# Reading a minibinder's interface with exodeoxyribonuclease 7 small subunit

The starting design is a 92-residue minibinder that lays its second and third helices against the helices of the exodeoxyribonuclease 7 small subunit from Corynebacterium nuruki.

Target: MTEPTQQQTFRPLDDLSYEQARDELVEVVKILELGQMSLDESLRYWERGEELAAYCGRYLDGASKKVEEALARRDGEGQGREQGPEQGQA

Starting design: DEEEEEEEESESERSALKDLIMLRIASRLKKGKEAQESLEKLIEEVKKRIEESGDDDEEDERILKKAERIQEHRADEFRLAFRFAEKLLERL

In silico complex, binder last:
Amino acid sequence: MTEPTQQQTFRPLDDLSYEQARDELVEVVKILELGQMSLDESLRYWERGEELAAYCGRYLDGASKKVEEALARRDGEGQGREQGPEQGQA
Amino acid sequence: DEEEEEEEESESERSALKDLIMLRIASRLKKGKEAQESLEKLIEEVKKRIEESGDDDEEDERILKKAERIQEHRADEFRLAFRFAEKLLERL
């Protein structure tokens, strides 16, 4: 609920759920589409958007690895671990 | 002239920013596409397991639903990342 000026104060990523980060990324895109801001402000939103996208990507990477691990455990520990080099034994 | 140097520095900074944006976009889009392809293969693998094992794999069906939901999110994030970059580049 912080409203300093042009909504340039961003929450730390550690405080966001995946859904909150995704929703904020959607909002960043909408704000950039409006285009009623300086280049400096656009760069700040771009940096935030990049952070959010990276966060969402890492979250989905982690979720995908959990799916891979669940499938590998279904195959037994001696099989099904060619999915990834560092995750073959998880 | 100093004003011309400041304009050239501003244009150089904008060009460098555009290059940085393009590199970050390309890297993220490549990673996203690779992740989509990997997940698609995983989904096909789980579907084969369910088909071959019959109907006694509630766990595999849960795994499939999770993978398909993740796939939807990755497709959405890919489109968002592309729109995000497109709109920012229009302002540069």

The structures are modeled and every binding effect is predicted, not measured. Residues belong to the binder unless marked as the target's. Each variant is made from, and compared with, the running best, initially the starting design.

## Contacts along both helices

Q: L20 has no steady contact, L42 touches target V67 and E68, E77 target Y18 and C56, and L80 target L25 and V26. What follows from L20->Y, L42->Y, E77->Y and L80->N?

A: Predicted affinity decreases sharply. The binder cannot be placed reliably, and no single mutation can be blamed.

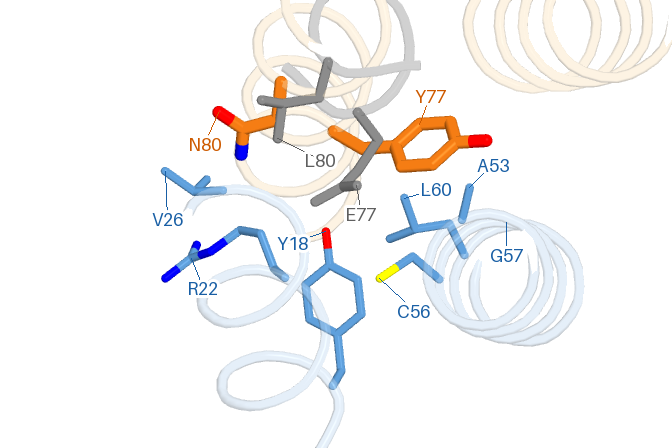
E77->Y and L80->N near target Y18 and V26, with old side chains gray, new ones orange and target residues blue. Each close-up shows one of several predicted models, with close polar atoms joined by dashes; a bond that most other predictions lack is treated as absent in the text.

Q: I70 meets target A63, while F84 nestles among target V29, L32, W46 and G49. How do I70->Q and F84->N fare?

A: The variant ranks far lower, with no dependable placement. Polar amides may suit these nonpolar patches poorly.

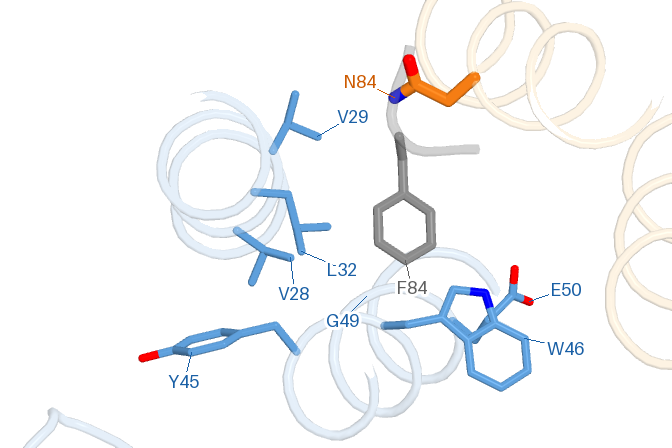
F84->N, overlaid on the earlier pose, near target V29 and W46.

Q: L17 touches target L43, I63 target A70, and H73 target Y18 and L60. What if L17->Y, I63->K and H73->L accompany F84->Y beside target W46?

A: This is a poorer predicted binder. Its position is too uncertain for contacts to explain why.

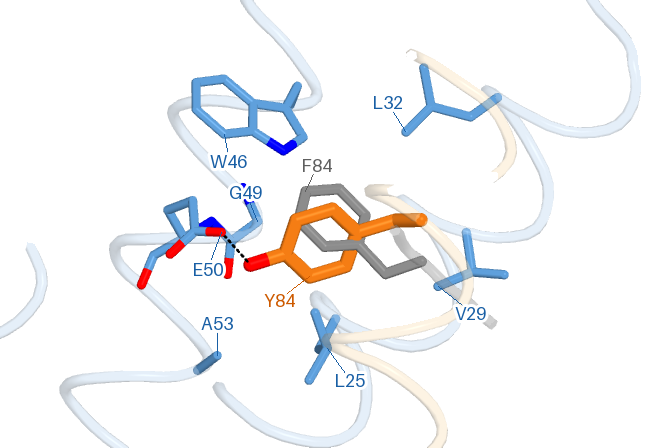
F84->Y near target L32 and W46.

Q: L17 rests on target L43, and R49 forms a salt bridge with target D75 near target L71 and R74. What do L17->F and R49->D do?

A: They are predicted to weaken binding greatly. No reliable pose emerges, though aspartate might repel target D75.

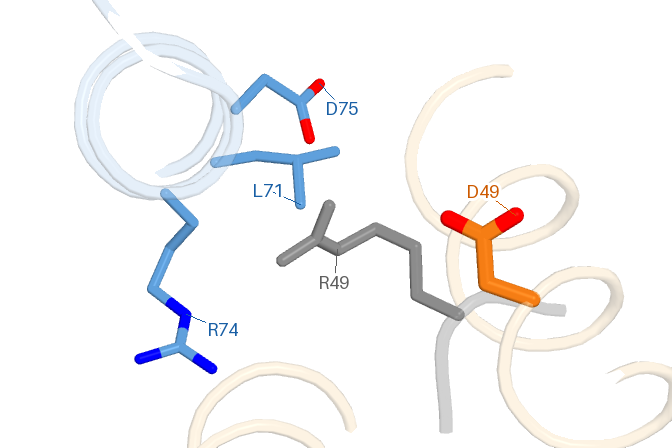
R49->D, overlaid on the earlier pose, near target R74 and D75.

Q: E61 lacks a steady partner, and L88 touches target W46. How do E61->L and L88->M compare?

A: Predicted affinity increases, and both enter the running best. M88 reaches target S42, L43 and W46, while L61 makes no steady contact. Flexible methionine may fit this patch better, although its effect is not isolated.

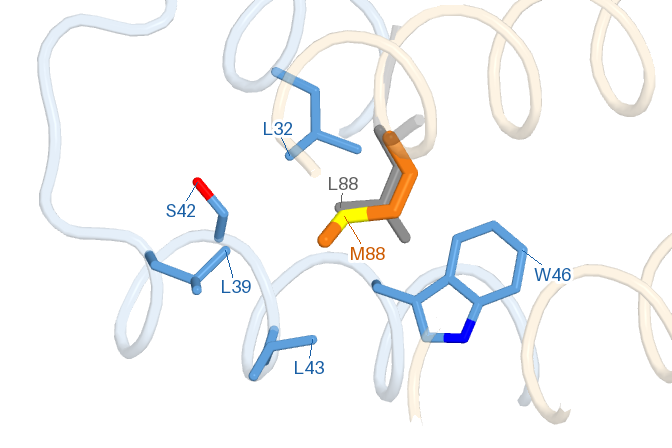
L88->M near target S42, L43 and W46.

Q: E77 now touches target C56 and hydrogen-bonds to the backbone of target G57; L80 lies on target L25 and V26. What about E77->K with L80->M?

A: The pair ranks far lower and leaves the pose unresolved. Lysine's positive charge may be unwelcome near target R22.

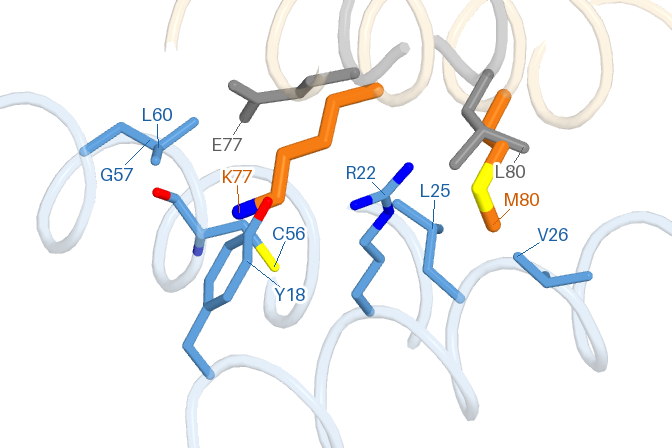
E77->K and L80->M, overlaid on the earlier pose, near target R22 and L25.

Q: R49 lies against target L71 and R74 and pairs with target D75. What does R49->S do alone?

A: Predicted affinity decreases. Serine hydrogen-bonds to target R74, which apparently does not make up for the lost salt bridge and packing.

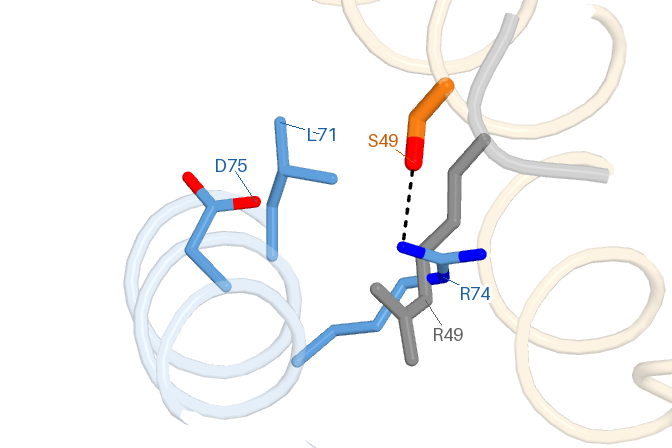
R49->S near target L71, R74 and D75.

## The target's W46 patch and its flanking helices

Q: L17 touches target L43, I21 target W46, and E59 target R74, while R24 grazes target W46 and E50. What comes of L17->V, I21->A, R24->H and E59->D?

A: The result is a much poorer predicted binder. D59 gains a salt bridge to target R74, but H24 only brushes target E50, and V17 and A21 lose steady contact. The shorter hydrophobic side chains probably cannot reach across.

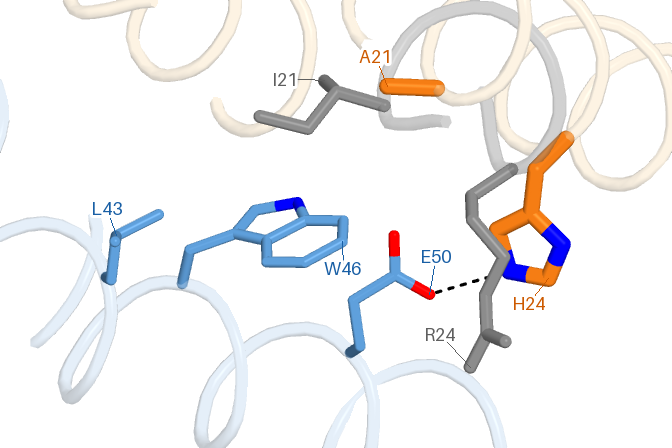
R24->H and I21->A near target W46 and E50.

Q: R24 skims target W46 and E50, and D55 has no steady partner. R74 touches target L60 and pairs with target D61; R91 hydrogen-bonds to target S42 and the backbone of target G35 and M37. How do R24->Y, D55->E, R74->Y and R91->I fare?

A: They rank far lower. Y24 meets target E50 and Y74 hydrogen-bonds to target D61, but I91 makes little contact. Losing R91's hydrogen bonds, along with salt bridges to target R22, E50 and D61, plausibly contributes.

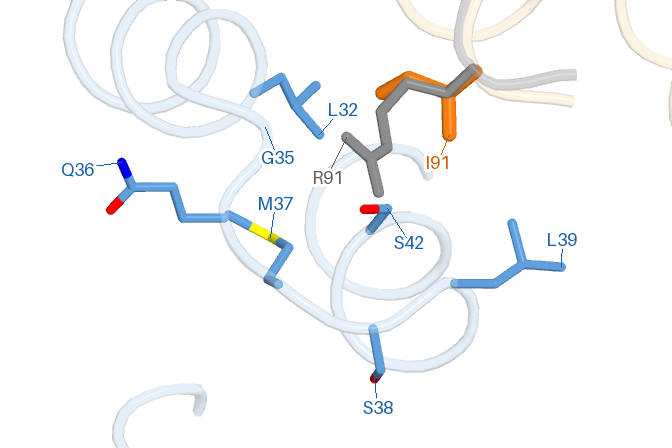
R91->I near target G35, M37 and S42.

Q: H73 contacts target Y18, R22 and L60, R74 target L60 and D61, M88 the target's W46 patch, and R91 the adjoining target loop. What follows from H73->E, R74->Y, M88->L and R91->K?

A: Predicted affinity decreases steeply. Without a trustworthy pose, the cause stays open.

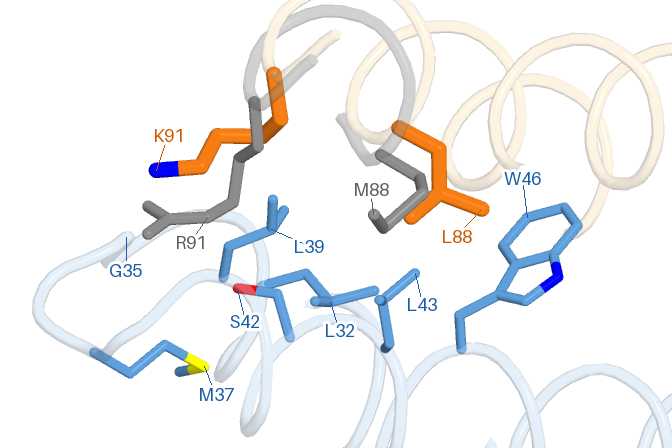
R91->K and M88->L, overlaid on the earlier pose, near target M37 and W46.

Q: R83 forms a salt bridge with target E33, and A85 has no steady contact. What do R83->Y and A85->L do?

A: They are predicted to weaken binding substantially. Y83 touches target V29 and hydrogen-bonds to target E33, while L85 finds no partner. A neutral hydrogen bond may be a poor substitute for paired charges.

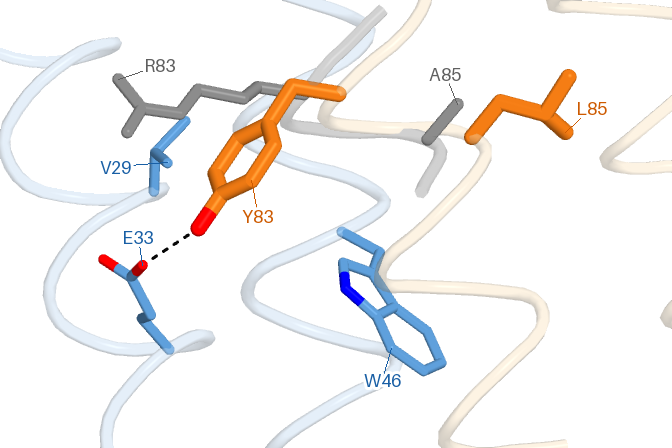
R83->Y and A85->L near target E33 and W46.

Q: F84 sits among target V28, V29, L32, W46, G49 and E50. What happens with F84->G?

A: The variant ranks far lower and has no settled placement. Glycine removes all side-chain packing and may also loosen the helix.

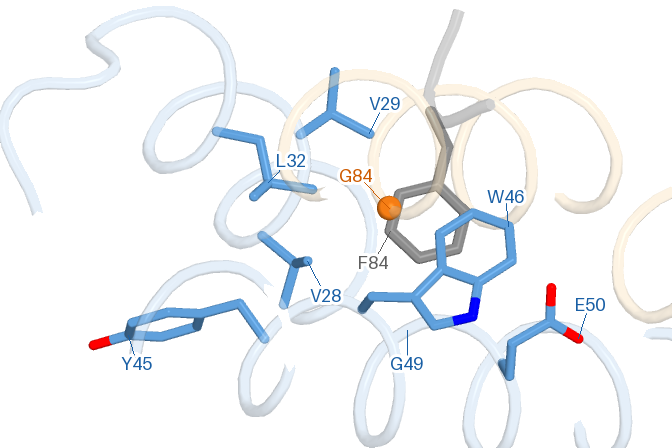
F84->G, overlaid on the earlier pose, near target V29 and W46.

Q: I70 rests on target L60 and A63. How does I70->Y compare?

A: It is a much poorer predicted binder. Y70 touches target A63 and V67 but leaves target L60, and H73 loses its hydrogen bond to target R22. The ring may be too bulky here.

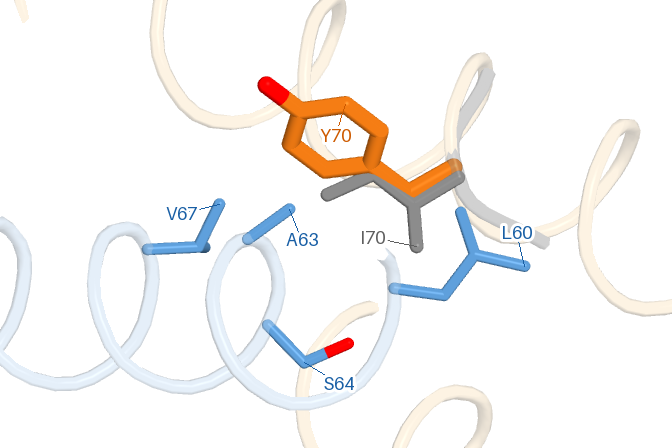
I70->Y near target L60, A63 and V67.

Q: F84 occupies the patch lined by target V29, L32 and W46. What does F84->A do?

A: Predicted affinity increases greatly, making this the running best. A84 only grazes those residues. Elsewhere, H73 gains a hydrogen bond to target Y18 and L92 meets target L39, while R91 leaves target G35. A small, nonpolar, helix-favoring residue may let the binder settle in a way that glycine, asparagine and aromatic rings do not.

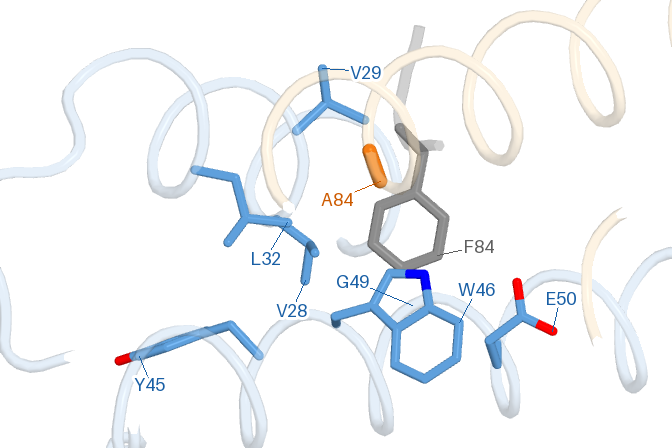
F84->A near target V29, L32 and W46.

## The third helix and neighboring contacts

Q: I63 lies against target A70 and R74. What is the effect of I63->N?

A: It is predicted to weaken binding severely, and the pose becomes uncertain. Asparagine probably cannot replace isoleucine's nonpolar packing.

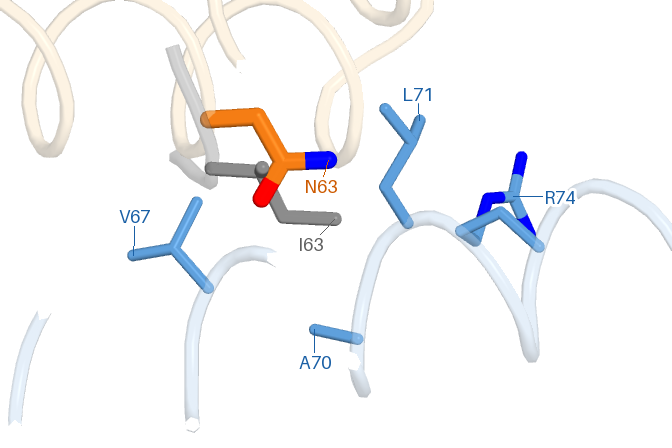
I63->N, overlaid on the earlier pose, near target A70 and R74.

Q: E77 touches target C56, and K87 target L32 and E33. How do E77->H and K87->M fare?

A: They rank about the same and are not kept. H77 adds contacts with target Y18 and L60, while M87 retains lysine's partners. The extra contacts bring no evident gain.

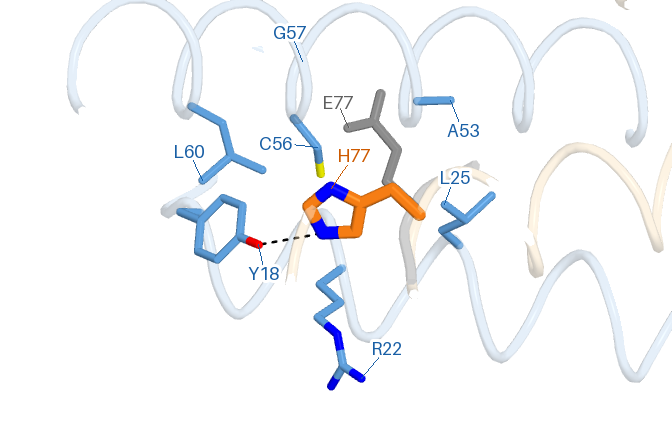
E77->H near target Y18, C56 and L60.

Q: Loop residue E9 has no steady partner; R24 touches target W46, H73 target Y18 and L60, and E77 target C56. What comes of E9->Y, R24->H, H73->D and E77->I?

A: This is a better predicted binder, and all four join the running best. Y9 lies on target L39 and L43 and hydrogen-bonds to target D40. H24 adds a hydrogen bond to target E50, D73 keeps histidine's partners, and I77 meets target R22, L25, A53 and C56. Broader packing may help, but no mutation can be credited alone.

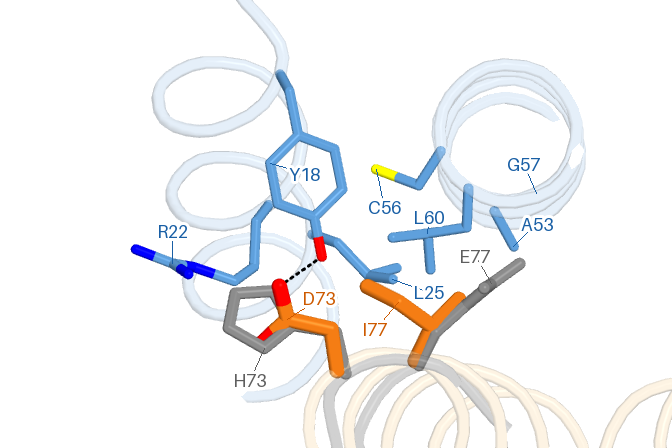
E77->I and H73->D near target Y18, L25 and C56.

Q: R49 pairs with target D75, while R74 pairs with target D61 and hydrogen-bonds to target L60 and S64. What about R49->S with R74->N?

A: Predicted affinity decreases sharply. S49 hydrogen-bonds to target R74, and N74 to target Y18 and C56, suggesting a shifted binder. Losing both salt bridges, and D57's to target R74, probably matters.

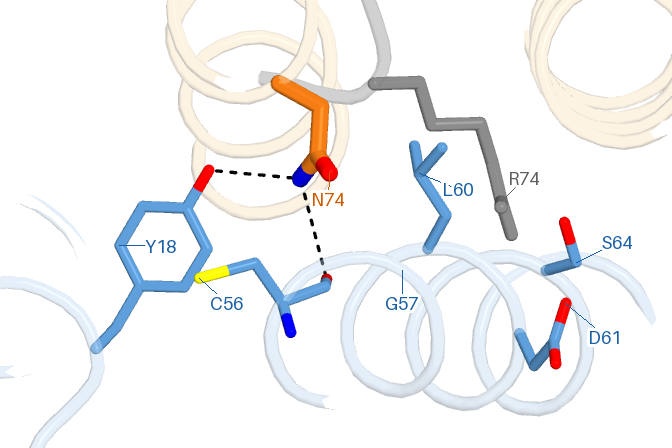
R74->N near target Y18, L60 and D61.

Q: A85 brushes target W46, and K87 lies on target L32 and E33. What do A85->S and K87->L do?

A: Predicted affinity is essentially unchanged, so the running best stays. S85 hydrogen-bonds to target W46 and L87 keeps the same partners, suggesting that position 87 needs no charge.

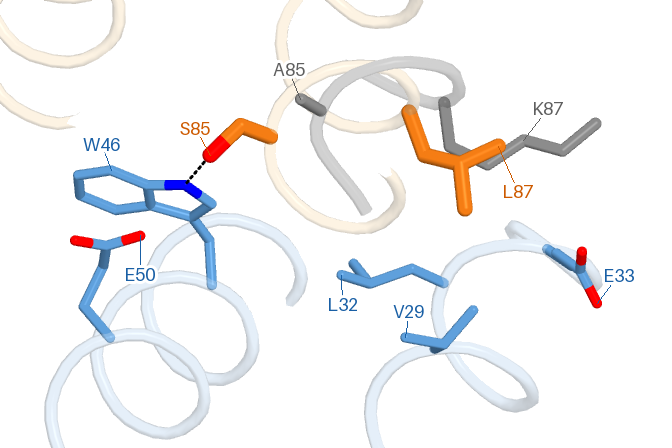
K87->L and A85->S near target L32, E33 and W46.

## The whole interface

The overall best ranks far higher than the start and carries E9->Y, R24->H, E61->L, H73->D, E77->I, F84->A and L88->M.

Final design: DEEEEEEEYSESERSALKDLIMLHIASRLKKGKEAQESLEKLIEEVKKRIEESGDDDEEDLRILKKAERIQEDRADIFRLAFRAAEKMLERL

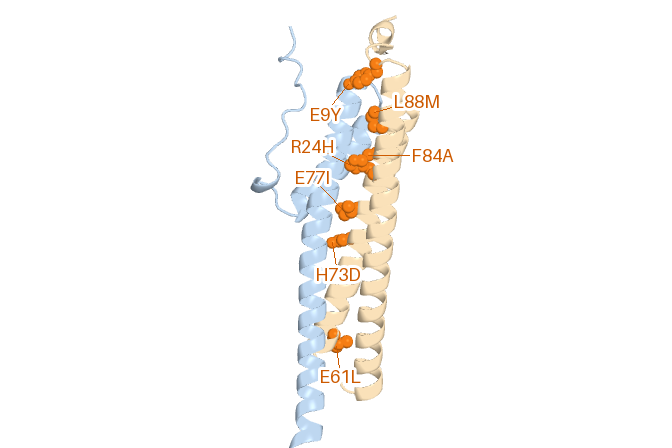
The final complex, with the target pale blue, the binder pale orange and mutated side chains as orange spheres.

The predictions favor an aliphatic face on the third helix: I63 against target A70, I70 against target L60 and A63, and a small alanine at 84 beside target W46. Evidence from combined mutations also supports hydrophobic side chains at 77, 80 and 88, with Y9, L17 and I21 covering the target's L39, L43 and W46 patch.

Around that face, they favor arginines at 49, 74 and 83 to pair with target D75, D61 and E33, respectively, and at 91 to hydrogen-bond to the target's loop, though only 49 is tested alone. Position 87 appears tolerant. They disfavor glycine or a bulky ring at 84, tyrosine at 70, asparagine at 63, shortening 17 and 21 together, and trading those arginine salt bridges for neutral hydrogen bonds.